Designing a nanobody against a Nocardiaceae deaminase

The surface this nanobody covers is mostly helical, with a stretch of loop at one edge, and it mixes charged side chains with hydrophobic ones. It belongs to the target, 2-iminobutanoate/2-iminopropanoate deaminase from Nocardiaceae.

Target sequence: MSAPRFPAARHGGGLLFTSGLAAIDPVTMTPSVTDFDEQAAEVFRQLDTALGEAGSTREQVLKLDCYLADRQWFPAWNAAFAAYFPTAAPARTTTVTTLPIDGLLIEIQAIAVAAS

Starting nanobody: QVQLQESGGGTVQPGGSLKLSCSAAPETPLIDYSVGWFRQAPGQEREFVAGIVAFSTKPYYADSVKGRFTISRDNAMNAVYLQMNSVKAEDTAVYYCAADRFLARLYDRNGYKYWGQGTQVTVSS

Predicted starting complex, target first:
Amino acid sequence: MSAPRFPAARHGGGLLFTSGLAAIDPVTMTPSVTDFDEQAAEVFRQLDTALGEAGSTREQVLKLDCYLADRQWFPAWNAAFAAYFPTAAPARTTTVTTLPIDGLLIEIQAIAVAAS
Amino acid sequence: QVQLQESGGGTVQPGGSLKLSCSAAPETPLIDYSVGWFRQAPGQEREFVAGIVAFSTKPYYADSVKGRFTISRDNAMNAVYLQMNSVKAEDTAVYYCAADRFLARLYDRNGYKYWGQGTQVTVSS
């Protein structure tokens, strides 16, 4: 019934580590939006929030892991990534895998420099 | 505070074309925002016309304008455009640009936090 509680991000030692960021309604545990472009925008919005709360910026993201539900989304993911990181892009890994919530198309996780 | 500036409204003959523009100051990069065009005819509610999701160039259209209008994003000019072609009398309305970073759905006018002042488009012979 209840899911375990965990934070959207933790930081320490000069680094920020995010949880898996995904377009999930935390009350229903279902996708909050269904379209790929909307899910990608939502995960980047969550990343911006986590960066801001940690005193960090997009340019301070060091690593970004992306999990796609299907390879068909790879071109759209590349476009969204380039738009979000127009300069100083982080090291990147992109994997196609079954995601843990039905209807989820993308999930990301980031490591960034944080204020300490 | 996001401030949106609209331009390009005016009078056009049926079958003609107009291009509307929505821009913001450089410190507000519109690529970070979902941007929608809405329109309101007298006595009507604002209705969705076209939109683009944040970090994307993929356009979305209301059925009533599909094939006639084109929405596009120009990151260099920090602007979003609505190219209106083959306009009809029913396209007469005040057109509003709207933007939001937290928008779940492009077509939902209640999800947009920031709105322009509106620009009048009048289709008349």
């Amino acid at each position: 019934m209840s899911a375990p509680r965990f934070p959207a991000a933790r930081h320490g030692g000069g680094l920020l580590f995010t949880s898996g960021l995904a377009a999930i309604d935390p009350v229903t545990m279902t996708p909050s939006v269904t379209d790929f472009d909307e899910q990608a925008a939502e995960v980047f919005r969550q990343l911006d929030t986590a960066l801001g709360e940690a005193g960090s910026t997009r340019e301070q993201v060091l690593k970004l892991d992306c999990y796609l539900a299907d390879r068909q989304w790879f071109p759209a993911w590349n476009a969204a990534f380039a738009a979000y990181f127009p300069t100083a892009a982080p090291a990147r890994t992109t994997t196609v895998t079954t995601l843990p919530i039905d209807g989820l198309l993308i999930e990301i996780q980031a490591i960034a420099v944080a204020a300490s | 505070q996001v401030q949106l500036q609209e331009s390009g409204g005016g009078t056009v003959q049926p079958g003609g074309s107009l291009k509307l523009s929505c821009s913001a100051a450089p410190e507000t990069p519109l690529i970070d925002y979902s941007v929608g065009w809405f329109r309101q005819a007298p006595g009507q509610e604002r209705e969705f016309v076209a939109g683009i999701v944040a970090f994307s160039t993929k356009p979305y259209y209301a059925d009533s304008v599909k094939g006639r209008f084109t929405i596009s994003r120009d990151n260099a000019m920090n602007a979003v455009y609505l190219q209106m072609n083959s306009v009809k009398a029913e396209d007469t309305a005040v057109y509003y640009c709207a933007a939001d970073r937290f928008l779940a759905r492009l077509y939902d006018r209640n999800g947009y936090k920031y709105w322009g002042q509106g620009t009048q488009v009048t289709v008349s012979s």

All the structures and effects described here are computed predictions for the binding interface, and none is measured. Residues are numbered sequentially along each chain, without an antibody numbering scheme. Mutations are always in the nanobody, and each variant is compared with the template, meaning the best design so far.

True or false: the R105S variant, in CDR3, is predicted to outperform the template in binding the target.

Result: False, it is predicted to underperform by a wide margin. The binder's R105 only grazes target S32 and E38, yet with serine the complex cannot be modelled reliably. Arginine's reach or positive charge may matter more than those light contacts suggest.

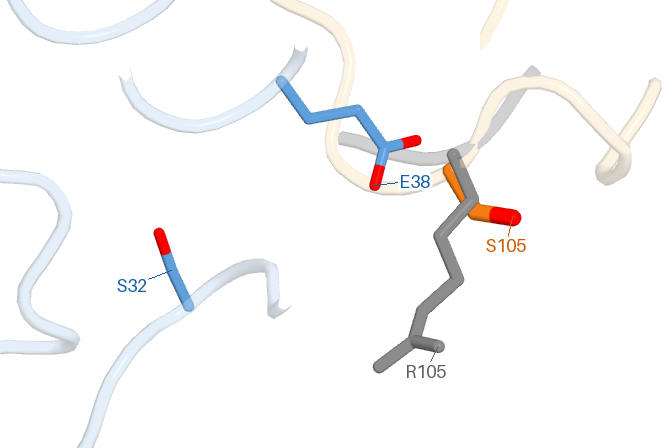
R105S near target S32 and E38, with the old side chain in gray, the new one in orange and target residues in blue. Dashes in these pictures mark polar contacts in a single prediction; some don't hold up in repeat predictions, and the text doesn't count them.

Does V53F, in CDR2, reduce predicted binding?

Result: Yes, it reduces it sharply. The binder's V53 rests against target D37 and E38, whereas the phenylalanine variant finds no dependable binding position. An aromatic ring is probably too bulky to lie against this part of the helix.

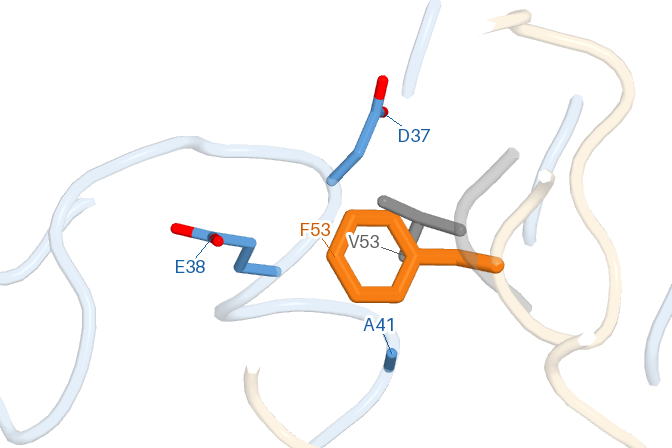
V53F with target D37, E38 and A41.

If L106V were adopted in CDR3, would it be worth keeping for binding?

Result: Yes, predicted binding improves, and this variant becomes the template. Both leucine and valine merely brush target E38, but the neighbouring binder residue R105 now hydrogen-bonds to the backbone of target S32 and lies against V33. The shorter, branched side chain may help CDR3 settle onto the target loop, outweighing a loss of packing between binder Y60 and target D35.

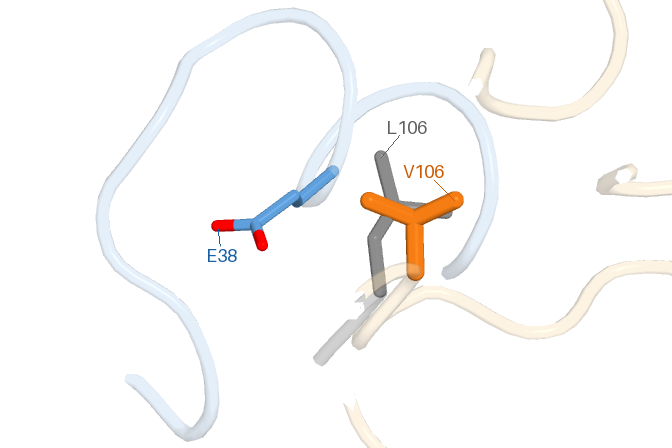
L106V beside target E38.

Does Y60T, in CDR2, make the modelled association less stable?

Result: Yes, it becomes less stable. The binder's Y60 hydrogen-bonds to target D35, while threonine makes no lasting contact. It also has a hydroxyl, but apparently on too short a side chain to reach. Binder F102 loses its contact with target Y84 as well.

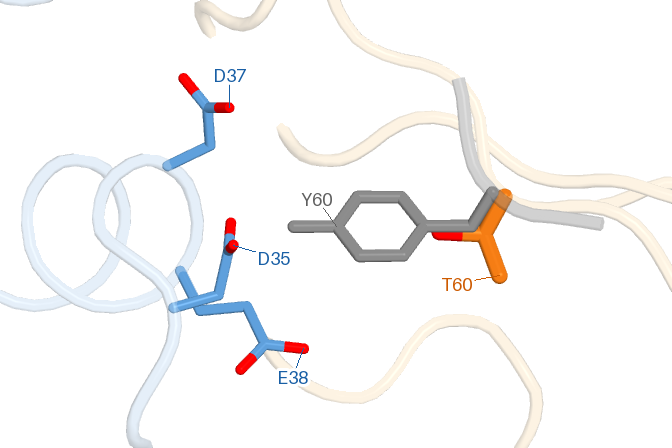
Y60T with target D35, D37 and E38.

True or false: the F102W variant, in CDR3, is expected to bind better than the template.

Result: False, it is expected to bind less well. The binder's F102 nestles against target F44, R45, D48 and Y84, and tryptophan keeps only R45. Binder F55 also trades target A80 for A41 and R58. The larger ring seems to fit less snugly and to disturb its neighbour.

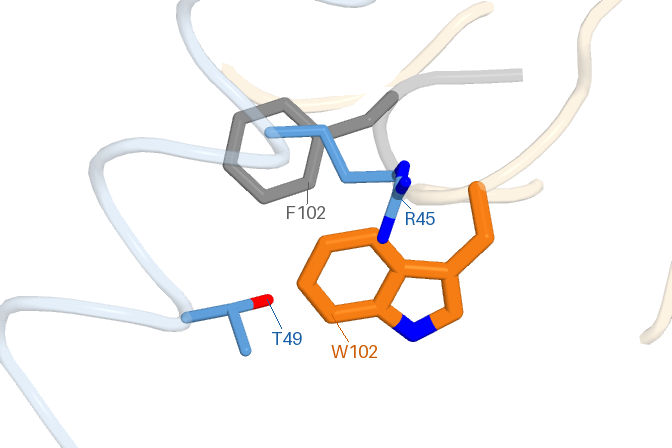
F102W near target R45 and T49, with the old binder laid onto the new pose.

Does I31L/R105Y, which changes CDR1 and CDR3, reduce predicted binding?

Result: Yes, drastically. In the template, binder I31 touches target A83 and R105 holds the loop at target S32 and V33, but the variant yields no trustworthy pose. Losing arginine is a plausible cause given R105S, although the two mutations cannot be separated here.

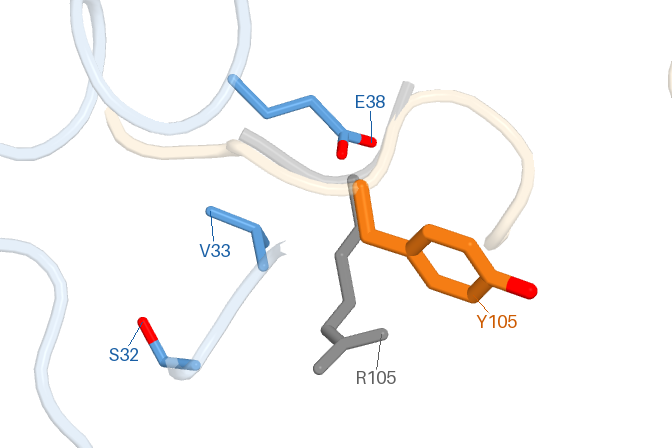
R105Y near target S32, V33 and E38, with the variant laid onto the earlier design's pose.

Would R105L on its own be worth keeping for binding?

Result: No, predicted binding declines steeply, and the binder's placement becomes uncertain. Leucine could in principle supply a hydrophobic contact with target V33, but its side chain has neither a charge nor a donor for the backbone of S32. Hydrophobic bulk alone appears to be a poor substitute for arginine.

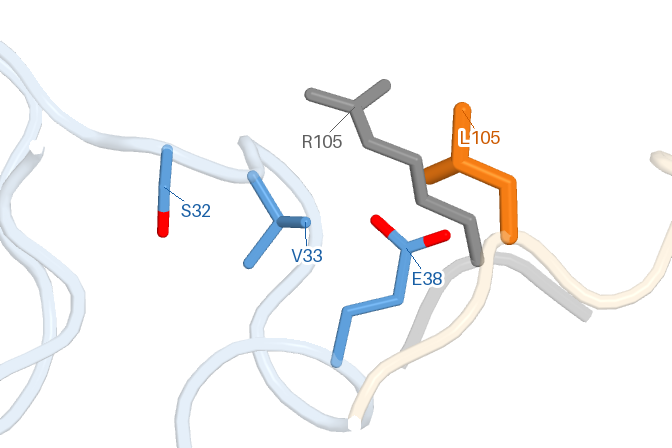
R105L with target S32, V33 and E38.

Does A54I, in CDR2, destabilize the modelled complex?

Result: Yes, severely. The binder's A54 makes only glancing contact with target A41, and with isoleucine no convincing arrangement emerges. A light contact need not mean spare room, and the branched side chain probably crowds the helix.

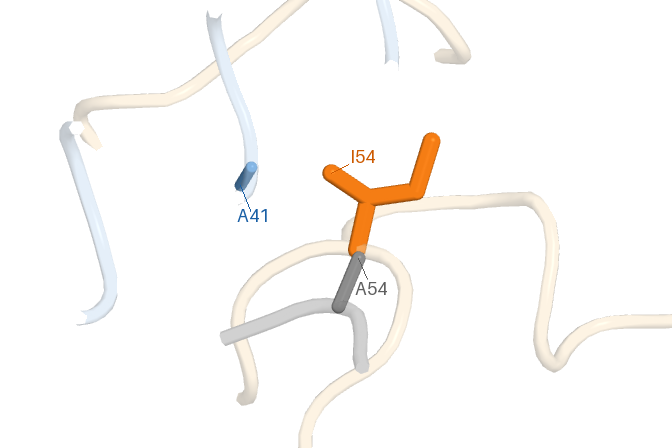
A54I beside target A41.

True or false: V53G/R105K is predicted to outperform the template.

Result: False, it is predicted to fall far behind, with no reliable docking position. Glycine removes the binder side chain that leans on target E38 and may loosen CDR2. Lysine keeps the positive charge near target S32 and V33 but lacks arginine's flat, hydrogen-bonding guanidinium group. Either mutation, or both, could be responsible.

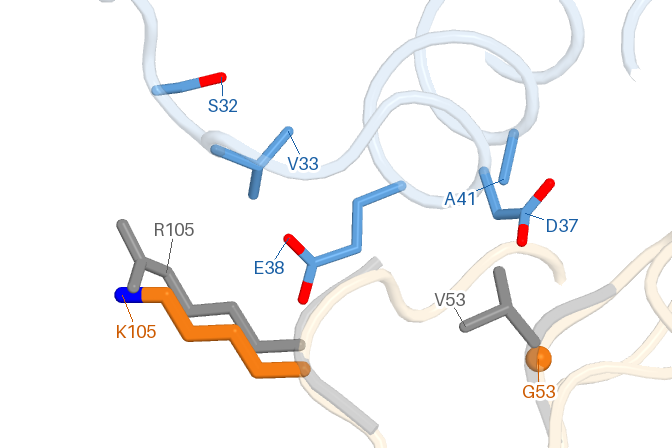
R105K and V53G with target S32, V33, D37, E38 and A41.

Does D32N, in CDR1, reduce predicted binding?

Result: Yes, it reduces it. The salt bridge from binder D32 to target R58 becomes a hydrogen bond from neutral asparagine, and binder F102 loses target F44, D48 and Y84. Binder F55, Y60 and V106 gain contacts with target R58, D35 and E38 respectively, apparently without compensating. Since the two side chains are so similar in shape, the negative charge probably matters.

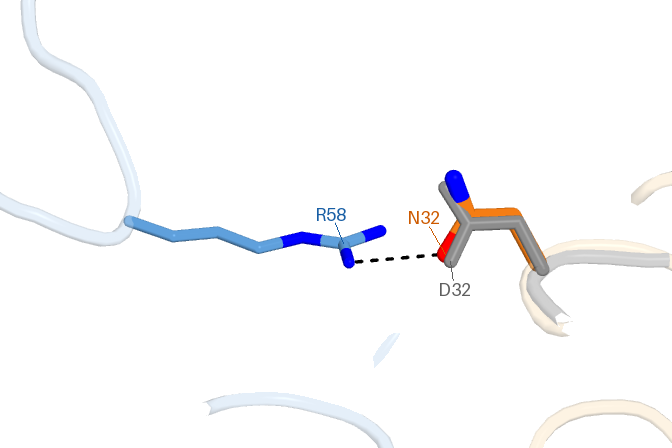
D32N beside target R58.

If D32E/F55L were adopted in CDR1 and CDR2, would it be worth keeping for binding?

Result: Yes, predicted binding improves, and both mutations join L106V in the template. Glutamate preserves the salt bridge to target R58 with a longer reach. Leucine fills the same hydrophobic patch as phenylalanine did, against target F44, A80, A83 and Y84. Binder Y60 regains its packing against target D35, while F102 loses target F44. With the contacts so similar, a subtly better fit is possible, but neither mutation can be credited alone.

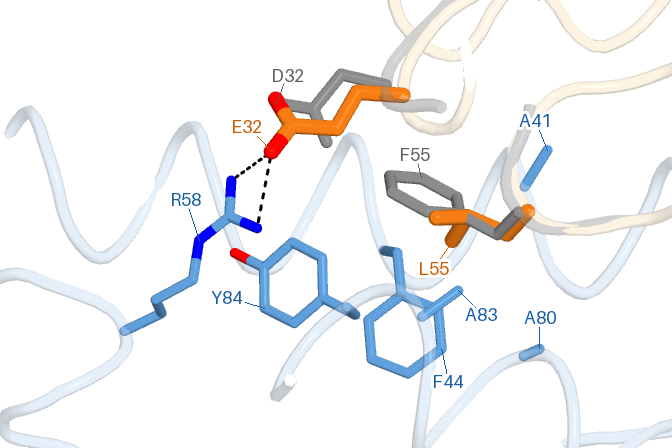
F55L and D32E with target A41, F44, R58, A80, A83 and Y84.

Does Y107R, in CDR3, make the modelled association less stable?

Result: No, it becomes more stable, and Y107R is carried into the template. Neither side chain makes sustained contact with the target. However, the backbone of binder V106 gains a hydrogen bond to target E38, while binder V53 loses touch with target D37. The benefit is probably indirect, through the shape of CDR3 or an added positive charge facing a rather acidic surface.

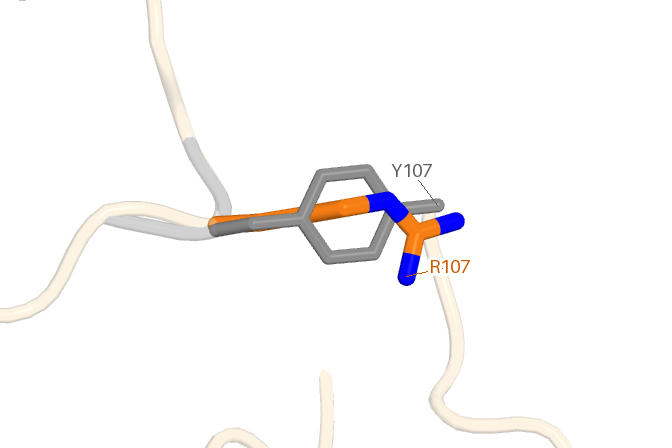
Y107R, with no target residue close enough to be drawn.

True or false: I31T/S56V, in CDR1 and CDR2, is expected to bind better than the template.

Result: False, it is expected to bind much less well. Threonine only skims target A83, where isoleucine sat firmly. Valine still touches target D37 but cannot make the hydrogen bond that serine provided, and binder V53 regaining D37 does not rescue the variant. Each mutation gives something up, so their shares of the loss are unknown.

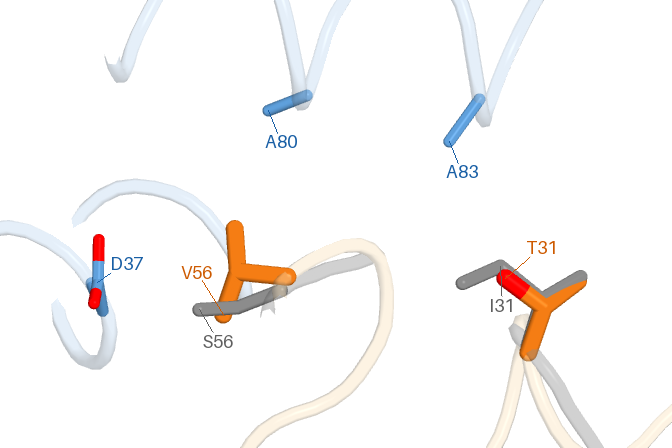
S56V and I31T with target D37, A80 and A83.

Does L55W/F102W reduce predicted binding?

Result: Yes, by a large amount. At binder position 55, tryptophan keeps target F44, A83 and Y84 but exchanges A80 for R58. At position 102, it keeps target R45 and D48 but loses Y84. Two large rings probably crowd this shared patch. F102W was already unfavorable alone in an earlier template, so the part played by L55W is uncertain.

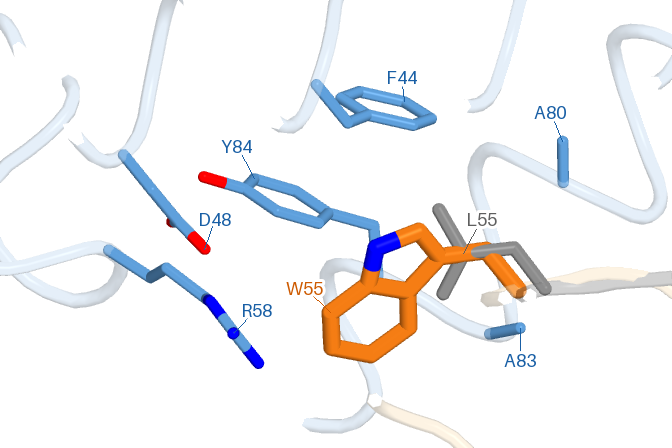
L55W with target F44, D48, R58, A80, A83 and Y84.

Would A104H, in CDR3, be worth keeping for binding?

Result: No, predicted binding declines. The binder's A104 sits against target V33 and E38. Histidine keeps both and reaches E42, and binder V53 regains target D37, so the contacts do not explain the decline. Fitting a polar ring into a space that suits a methyl group may carry a cost.

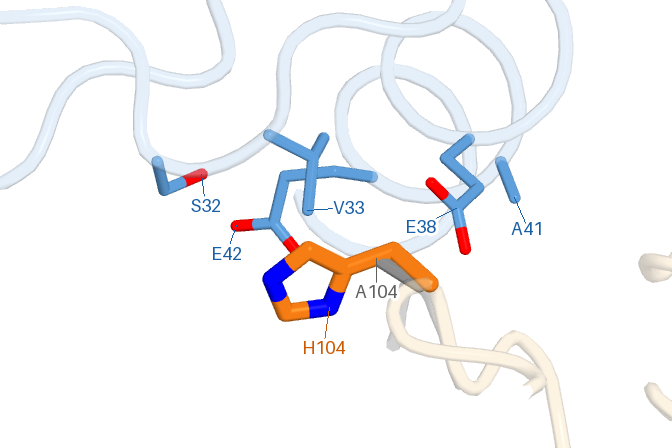
A104H with target S32, V33, E38, A41 and E42.

Does S56K destabilize the modelled complex?

Result: Yes, greatly. The binder's S56 both touches and hydrogen-bonds to target D37, but the lysine variant cannot be placed with any certainty. Although a positive charge might seem a natural partner for aspartate, this site probably needs a short hydrogen-bond donor, which neither lysine nor valine offers.

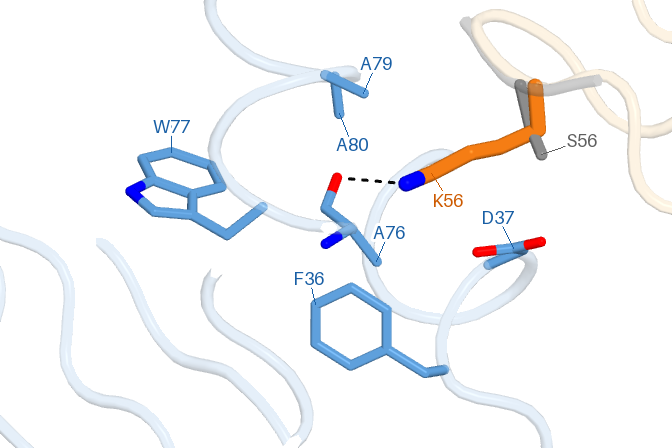
S56K with target F36, D37, A76, W77, A79 and A80.

The best design overall is D32E/F55L/L106V/Y107R. It is predicted to bind far better than the starting nanobody, and its interface is modelled with confidence.

Final nanobody: QVQLQESGGGTVQPGGSLKLSCSAAPETPLIEYSVGWFRQAPGQEREFVAGIVALSTKPYYADSVKGRFTISRDNAMNAVYLQMNSVKAEDTAVYYCAADRFLARVRDRNGYKYWGQGTQVTVSS

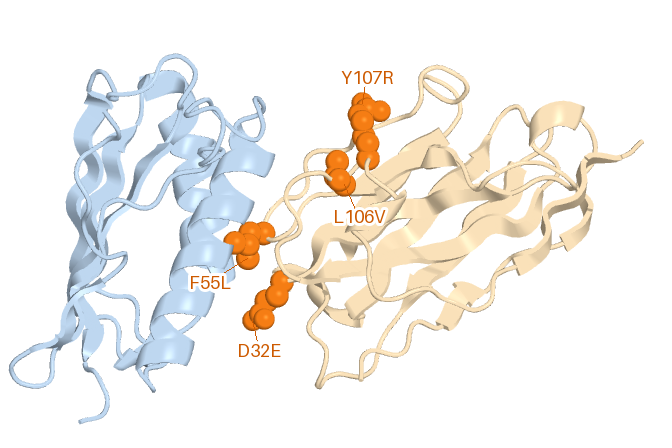
The whole final complex, with the target in pale blue, the binder in pale orange and side chains that differ from the start as orange spheres.

What does this target want from a binder? On its hydrophobic side, the predictions favor moderately sized nonpolar side chains: binder L55 against target F44, A80, A83 and Y84, F102 against target R45, D48 and Y84, and I31 against target A83. Beside that patch, they favor an acid at binder position 32 to pair with target R58. Binder R101 also forms a salt bridge with target D48, although it lies near the like charge of R58 and was never varied.

Along the acidic side, the predictions favor the small hydroxyl side chain of binder S56 for target D37 and the long reach of Y60 for target D35, which also pairs with the unvaried binder K58. In CDR3 they favor arginine at 105 to hold the target loop at S32 and V33, followed by valine at 106 and arginine at 107, both of which seem to help indirectly.

The predictions disfavor extra bulk at binder positions 53, 54, 56, 102 and 104, neutralizing position 32, shortening Y60 and replacing R105. A new contact is no guarantee of better predicted binding, and a residue that hardly touches the target can still matter a great deal.